The target is endonuclease III from Fervidicoccus fontis, a DNA repair enzyme, and the binder is an 82-residue minibinder.

Target sequence: MRELKYEQKEGNSELRSPLNTCGEKGYYVLFLKCTRDVNVKIKDRGEFYFKRGYYAYIGSSFIRGGIQARLRHHLKKKKKKFWHIDFLTSNESFTIAGYICLSSQKRGLEAELAEAAEEYCEPYIKGFGATDTKDAGHLFFIGEDVFEFLYHFMKGLFA

Starting binder sequence: MSEFADLLAEYIDTYDVRLVPVSKDEASLEIDLGGDRSFFIVIDGNDGELTREFLREYKEAAENSESEGVTIEEVEEFLEED

Co-folded model of the target and the binder:
């Protein structure tokens, strides 16, 4: 029997959705690609300039549905805009490029995740997505090399 | 060799790392670090160039890993087809 390239078929194999693996509580990093230089109006913050390139947004979910439900909301293009990030993910100049799920029962790790991201880049808009904390912000401009960011981010977390 | 691929090779040698699933629109990597630390990296679908770059990084890491049983052939077949 010939093995298929990278797909799994029904029969003797279970299909796995990567998002379904993220069903636990914890943290996530959302990767966005900004496809052109653009100004975006963000509800109660004003209008902000975004360079073309990749961005990382750090978030968490410890409520019902966990990380999976939160990411599913972010992956929708058409949606009610509740979070600051929703003004980006619903904007035509932004596409989703990927994400990380970090399962954890331990609360309060956003600052550590932000510090790990800061090993590579600074928060793009101070306080973005950090309405109830004093964190510098959860949105970072990566530029063009997502894997350089991943290197520094992962190394910073496990150092 | 990229720094990410070097780090990933270290992880493949140290932890339970699995490339799952690979499709036209996405590739993912599950890393079980043990204890209360685990995470799952997904390069999701709408950017096929990023997915291919991720798979190249994984292939490079797997080629330089000491771990046996890591299959590169499925990755190579994906990278050769469009």

The site centres on target strand A97 to S103, which pairs with the binder's third strand. Beside it, a target helix presents F147, Y151, M154 and F158, while target P18 and T21 meet the binder's sheet. All structures and binding effects here are computed from a predicted interface, not measured. Mutated positions always belong to the binder, and the starting design is the first running best.

## Step 1

F to E at position 40 is paired with F to Q at position 54. Binder F40 rests on target T21 and pairs its backbone with target C101, while F54, in the binder's second helix, contacts target F147. Placed in the running best, the pair shifts predicted binding very unfavorably and is discarded. No reliable binding arrangement emerges. Lost aromatic packing may contribute, but neither mutation is isolated.

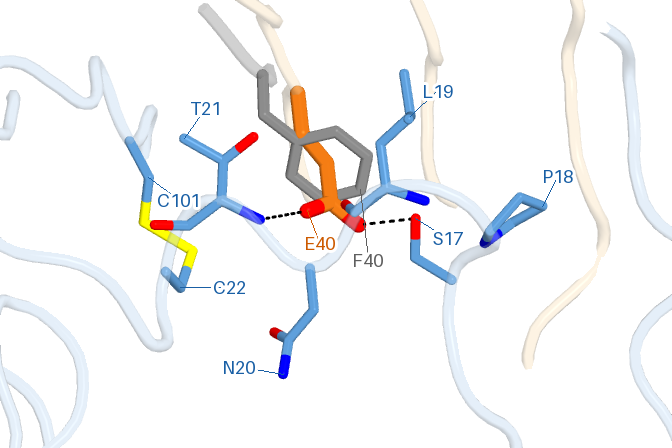
F to E at position 40, with the old side chain gray, the new one orange, and target residues including T21 and C101 blue. These views use one predicted model apiece and draw its polar contacts as dashes; a bond that most other predictions lack is treated as absent in the text.

## Step 2

F to E at position 40 returns with D to K at position 44. The old residues pair with the target backbone at C101 and A97, respectively. The expectation is that binding strengthens, and this variant becomes the running best. Both backbone bonds survive a shift in pose, and binder S38 gains hydrogen bonds to target T21 and S103. Since glutamate is tolerated here, position 54 probably contributed to the previous loss.

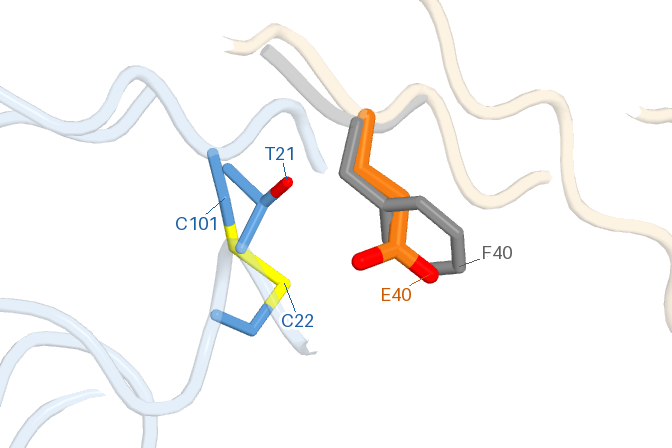
F to E at position 40 near target T21, C22 and C101, with the old binder superposed on the new pose.

## Step 3

I to S at position 43 accompanies E to I at position 53. Binder I43 only grazes target A97 and G98, whereas binder E53 contacts target F147 near the like-charged target D145. Against the running best, the variant loses on predicted affinity and is dropped. The new residues retain the packing, so contacts explain little. Serine may support the binder's strand less well.

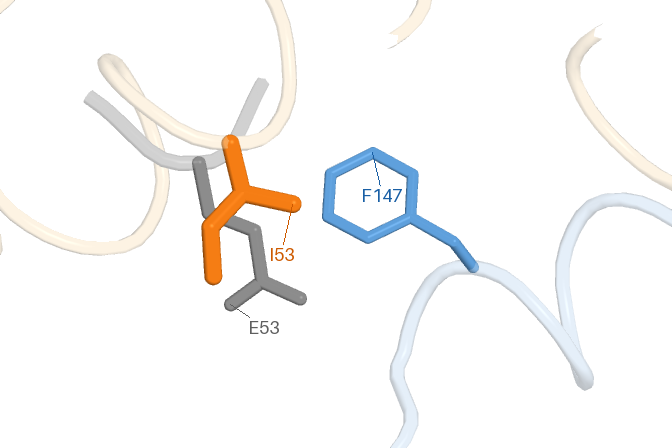
E to I at position 53 beside target F147.

## Step 4

The mutations are D to E at position 16, which forms a salt bridge with target R16, and L to F at position 50, which nestles among target Y54, A97, V146 and F147. In the model, they seem to hurt binding, and neither is kept. The salt bridge disappears and the pose moves, while phenylalanine finds no additional partner. The lost charge pair or the added bulk could be responsible.

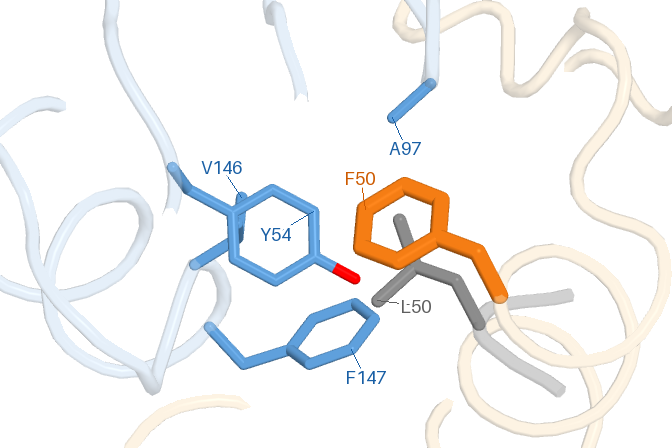
L to F at position 50 among target Y54, A97, V146 and F147.

## Step 5

Y to I at position 15, a loop site without persistent target contact, joins E to V at position 53, which touches target F147. Introduced into the running best, they shift computed binding sharply for the worse and are rejected. The binder cannot be placed with confidence, leaving no contacts to interpret. Both variants with a branched hydrophobic residue at position 53 fare poorly, though each carries another mutation.

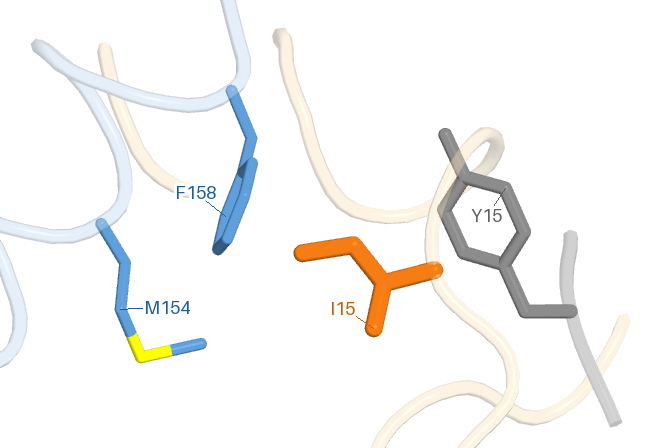
Y to I at position 15 near target M154 and F158, with the variant superposed on the earlier pose.

## Step 6

This step combines D to Y at position 13, E to S at position 40, K to V at position 44 and G to R at position 69. Binder D13 has no stable partner, binder G69 grazes target K9, and binder E40 and K44 pair with the target strand, E40 also touching target T21. Binding is expected to weaken, so the running best stands. Backbone pairing persists, but the pose shifts and binder positions 38 and 40 let go of target T21, a plausible cause.

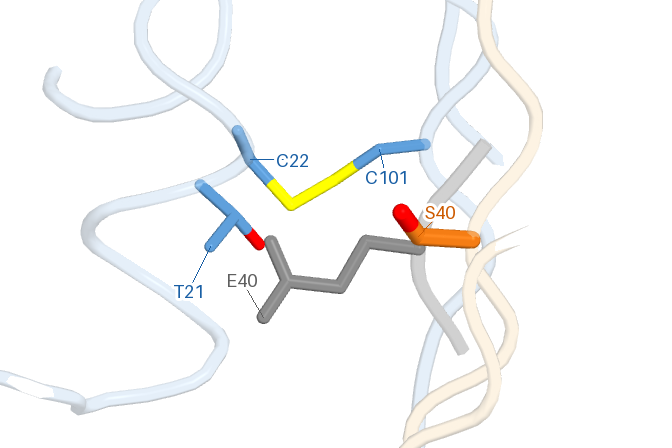
E to S at position 40 near target T21, C22 and C101.

## Step 7

R to I at position 18 comes with S to Y at position 38. Binder R18 skims target P18, and binder S38 hydrogen-bonds to target T21 and S103. The variant trails the running best in modelled affinity and is set aside. Isoleucine reaches target K5, but tyrosine keeps only the backbone pairing with target S103, suggesting that a small polar residue fits better there.

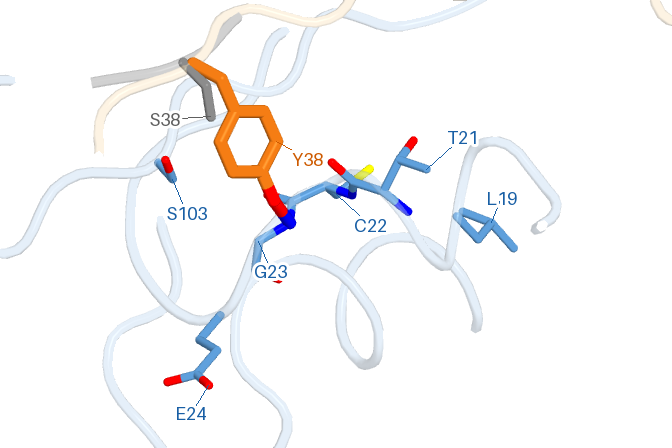
S to Y at position 38 near target T21 and S103.

## Step 8

V to I at position 22 is combined with R to E at position 37. Binder V22 makes no lasting target contact, and binder R37 just brushes target S103. The prediction suggests that the pair helps binding, and both mutations carry forward. In a shifted pose, isoleucine meets target P18 and glutamate hydrogen-bonds to target S104. Nonpolar cover for the proline ring and an acceptor for the serine may both contribute.

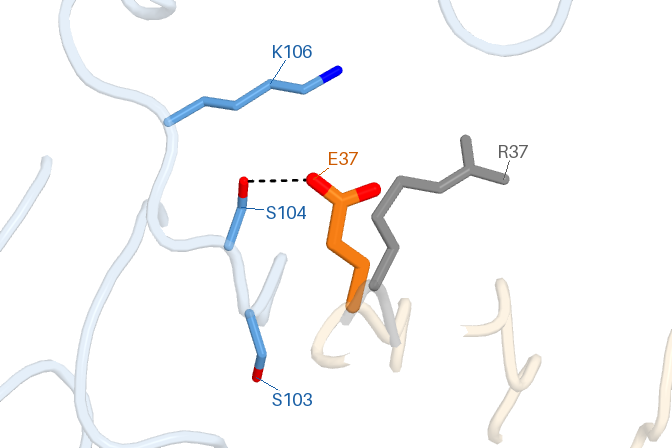
R to E at position 37 near target S103, S104 and K106.

## Step 9

The mutations are E to W at position 3, E to F at position 37, E to W at position 68 and G to Y at position 69. Binder E3 lies on target Y151, binder E37 bonds to target S104, and the other two lack regular partners. In the running best, this set shifts predicted binding very unfavorably and is discarded. Phenylalanine reaches target L102 and F158, but the bond to target S104 is lost and binder I22 leaves target P18. The added aromatics may displace the binder from better contacts.

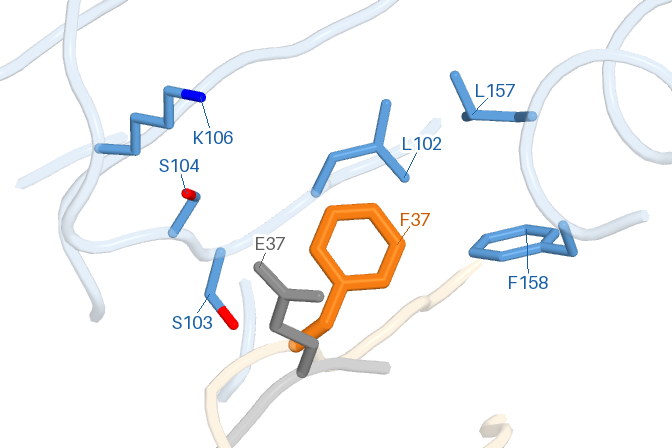
E to F at position 37 near target L102, S104 and F158.

## Step 10

I to L at position 22, which rests on target P18, accompanies I to R at position 43, which lightly touches target A97 and G98. The expectation is that binding weakens greatly, and neither is retained. The model finds no dependable pose. As in step 3, a polar replacement at position 43 may disturb the pairing strand, although leucine could also matter.

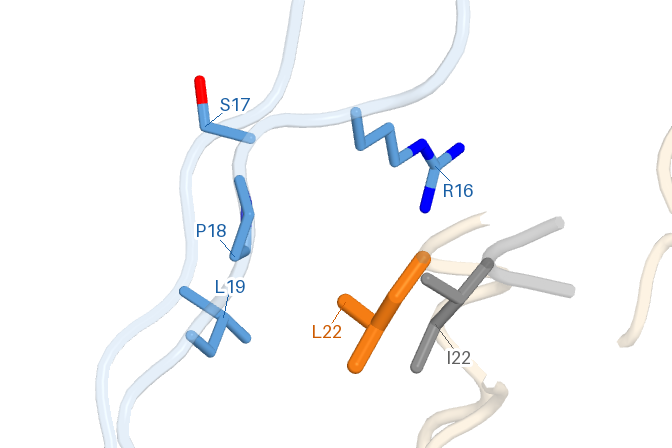
I to L at position 22 near target R16, S17, P18 and L19.

## Step 11

L to T at position 7 joins a reversion, I to V at position 22. Binder L7 spans target Y151, M154 and K155, and binder I22 contacts target P18. Against the running best, the variant loses on computed affinity and is dropped. Valine still reaches the proline, but threonine retains only target M154, so reduced coverage of the target helix is a likely cause.

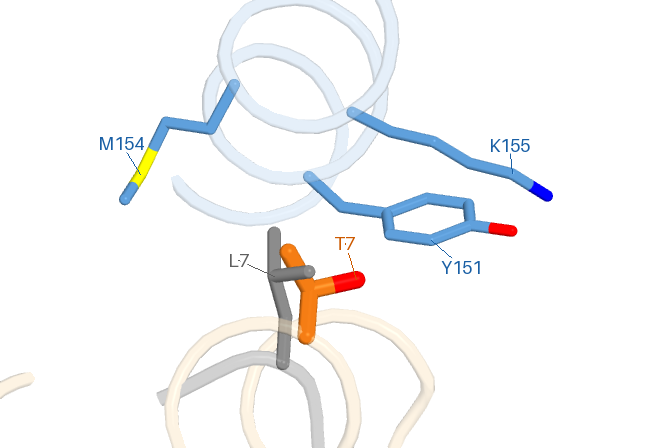
L to T at position 7 beside target Y151, M154 and K155.

## Step 12

This step makes Y to F at position 15, D to E at position 16, F to M at position 39 and K to A at position 44. The first two hardly engage the target. Binder F39 sits among target I100, L102, F153, M154 and F158, and binder K44 lies against target I96 and G98. The set seems neutral for modelled binding and is not adopted. Methionine contacts target I100, M154 and L157, while binder F15 picks up target F158, perhaps offsetting the lost packing.

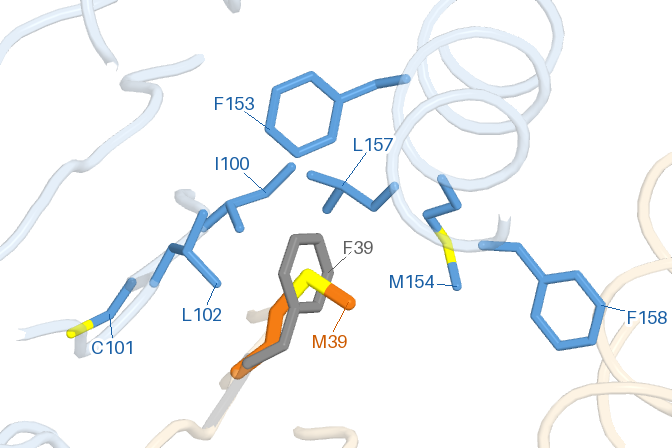
F to M at position 39 among target I100, L102, M154, L157 and F158.

## Step 13

The mutations are E to K at position 3, Y to L at position 11, S to L at position 28 and N to D at position 46. Binder E3 is near the like-charged target E148, and binder Y11 contacts target M154 and F158. Binder S28 has no consistent partner, while binder N46 hydrogen-bonds to target T95. Placed in the running best, the set shifts predicted binding favorably and carries forward.

Lysine forms a salt bridge with target E148, and aspartate forms another with target K33 while hydrogen-bonding to target Y54. Binder L28 covers target P18, and binder L11 keeps target F158. Better charge matching is a plausible explanation, though no mutation is tested alone.

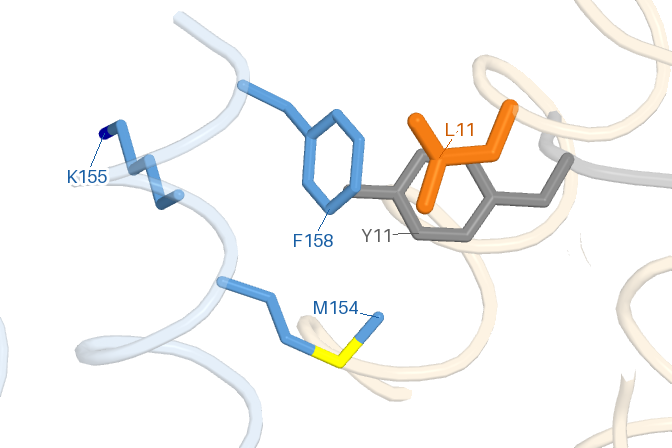
Y to L at position 11 beside target M154, K155 and F158.

## Step 14

E to Q at position 30, which grazes target T21, is paired with E to D at position 74, which has no sustained target contact. Binding is expected to stay about the same, and the running best stands. Neither position changes its contacts, consistent with conservative mutations at the periphery.

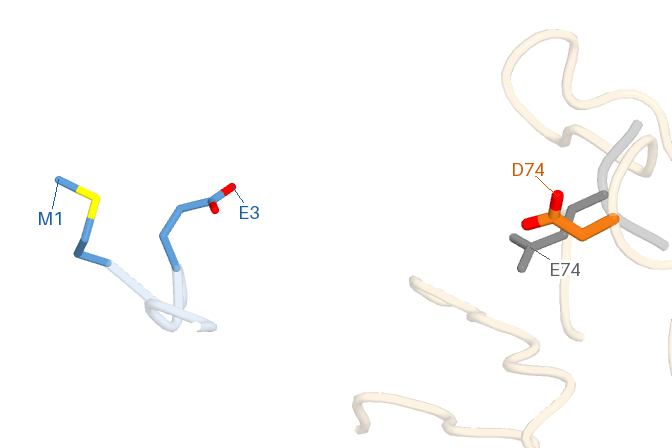
E to D at position 74, shown with target M1 and E3.

## Step 15

This step combines P to A at position 21, L to I at position 28, E to Q at position 77 and F to L at position 78. Of these, only binder L28 steadily touches the target, at P18. Against the running best, the variant roughly ties on predicted affinity and is not kept. Isoleucine preserves that contact and alanine reaches target Y6, while binder V42 leaves target P18. Gains and losses may cancel.

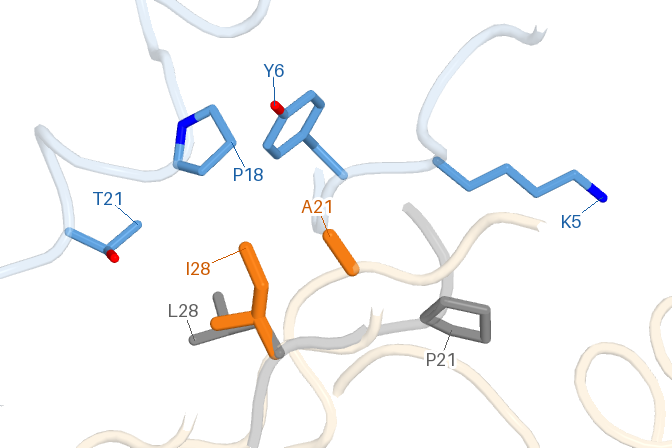
L to I at position 28 and P to A at position 21, with target K5, Y6, P18 and T21.

## Step 16

L to Y at position 8 accompanies F to L at position 39. Binder L8 has no stable target partner, whereas binder F39 contacts target I100, L102, M154, L157 and F158. In the model, the pair seems to hurt binding severely and is rejected. Leucine no longer reaches target L157, and binder F4 and L50 also lose packing. Leucine may underfill the pocket, or tyrosine, still without a target partner, may perturb the binder's fold.

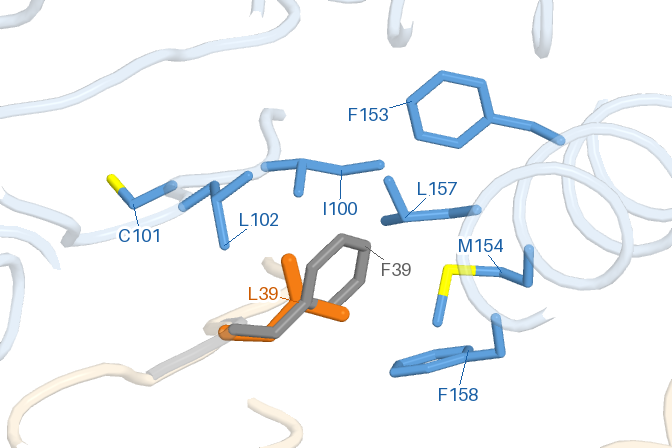
F to L at position 39 among target I100, L102, M154, L157 and F158.

## What the predictions favor

The overall best is the step 13 design, which also carries the mutations of steps 2 and 8. Its modelled interface is confident, and its predicted binding is far better than that of the start.

Final binder sequence: MSKFADLLAELIDTYDVRLVPISKDEALLEIDLGGDESFEIVIKGDDGELTREFLREYKEAAENSESEGVTIEEVEEFLEED

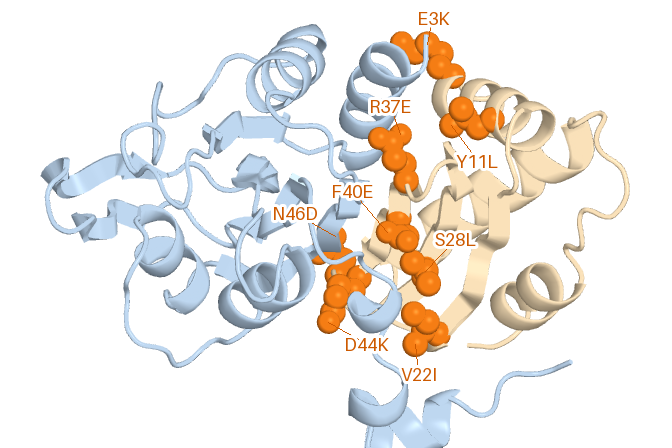
The final complex, with the target pale blue, the binder pale orange and side chains that differ from the start as orange spheres.

The predictions favor a binder strand whose positions 38, 40, 42 and 44 pair with the backbone of target S103, C101, Y99 and A97. Around it, they favor hydrophobic side chains at binder positions 4, 7, 11, 50 and 54 against the target helix, phenylalanine (or possibly methionine) at 39, and aliphatic residues at 22 and 28 over target P18. At the edges, the preferred binder has a positive residue at 3 for target E148, acidic residues at 46 for target K33 and at 37 for target S104, and a small polar residue at 38.

Variants are predicted to fare worse with polar residues at binder positions 7, 43 or 54, aromatics at 8, 37, 38 or 50, leucine at 39, or branched hydrophobic residues at 53. Because every mutation is made alongside others, these individual preferences remain inferences.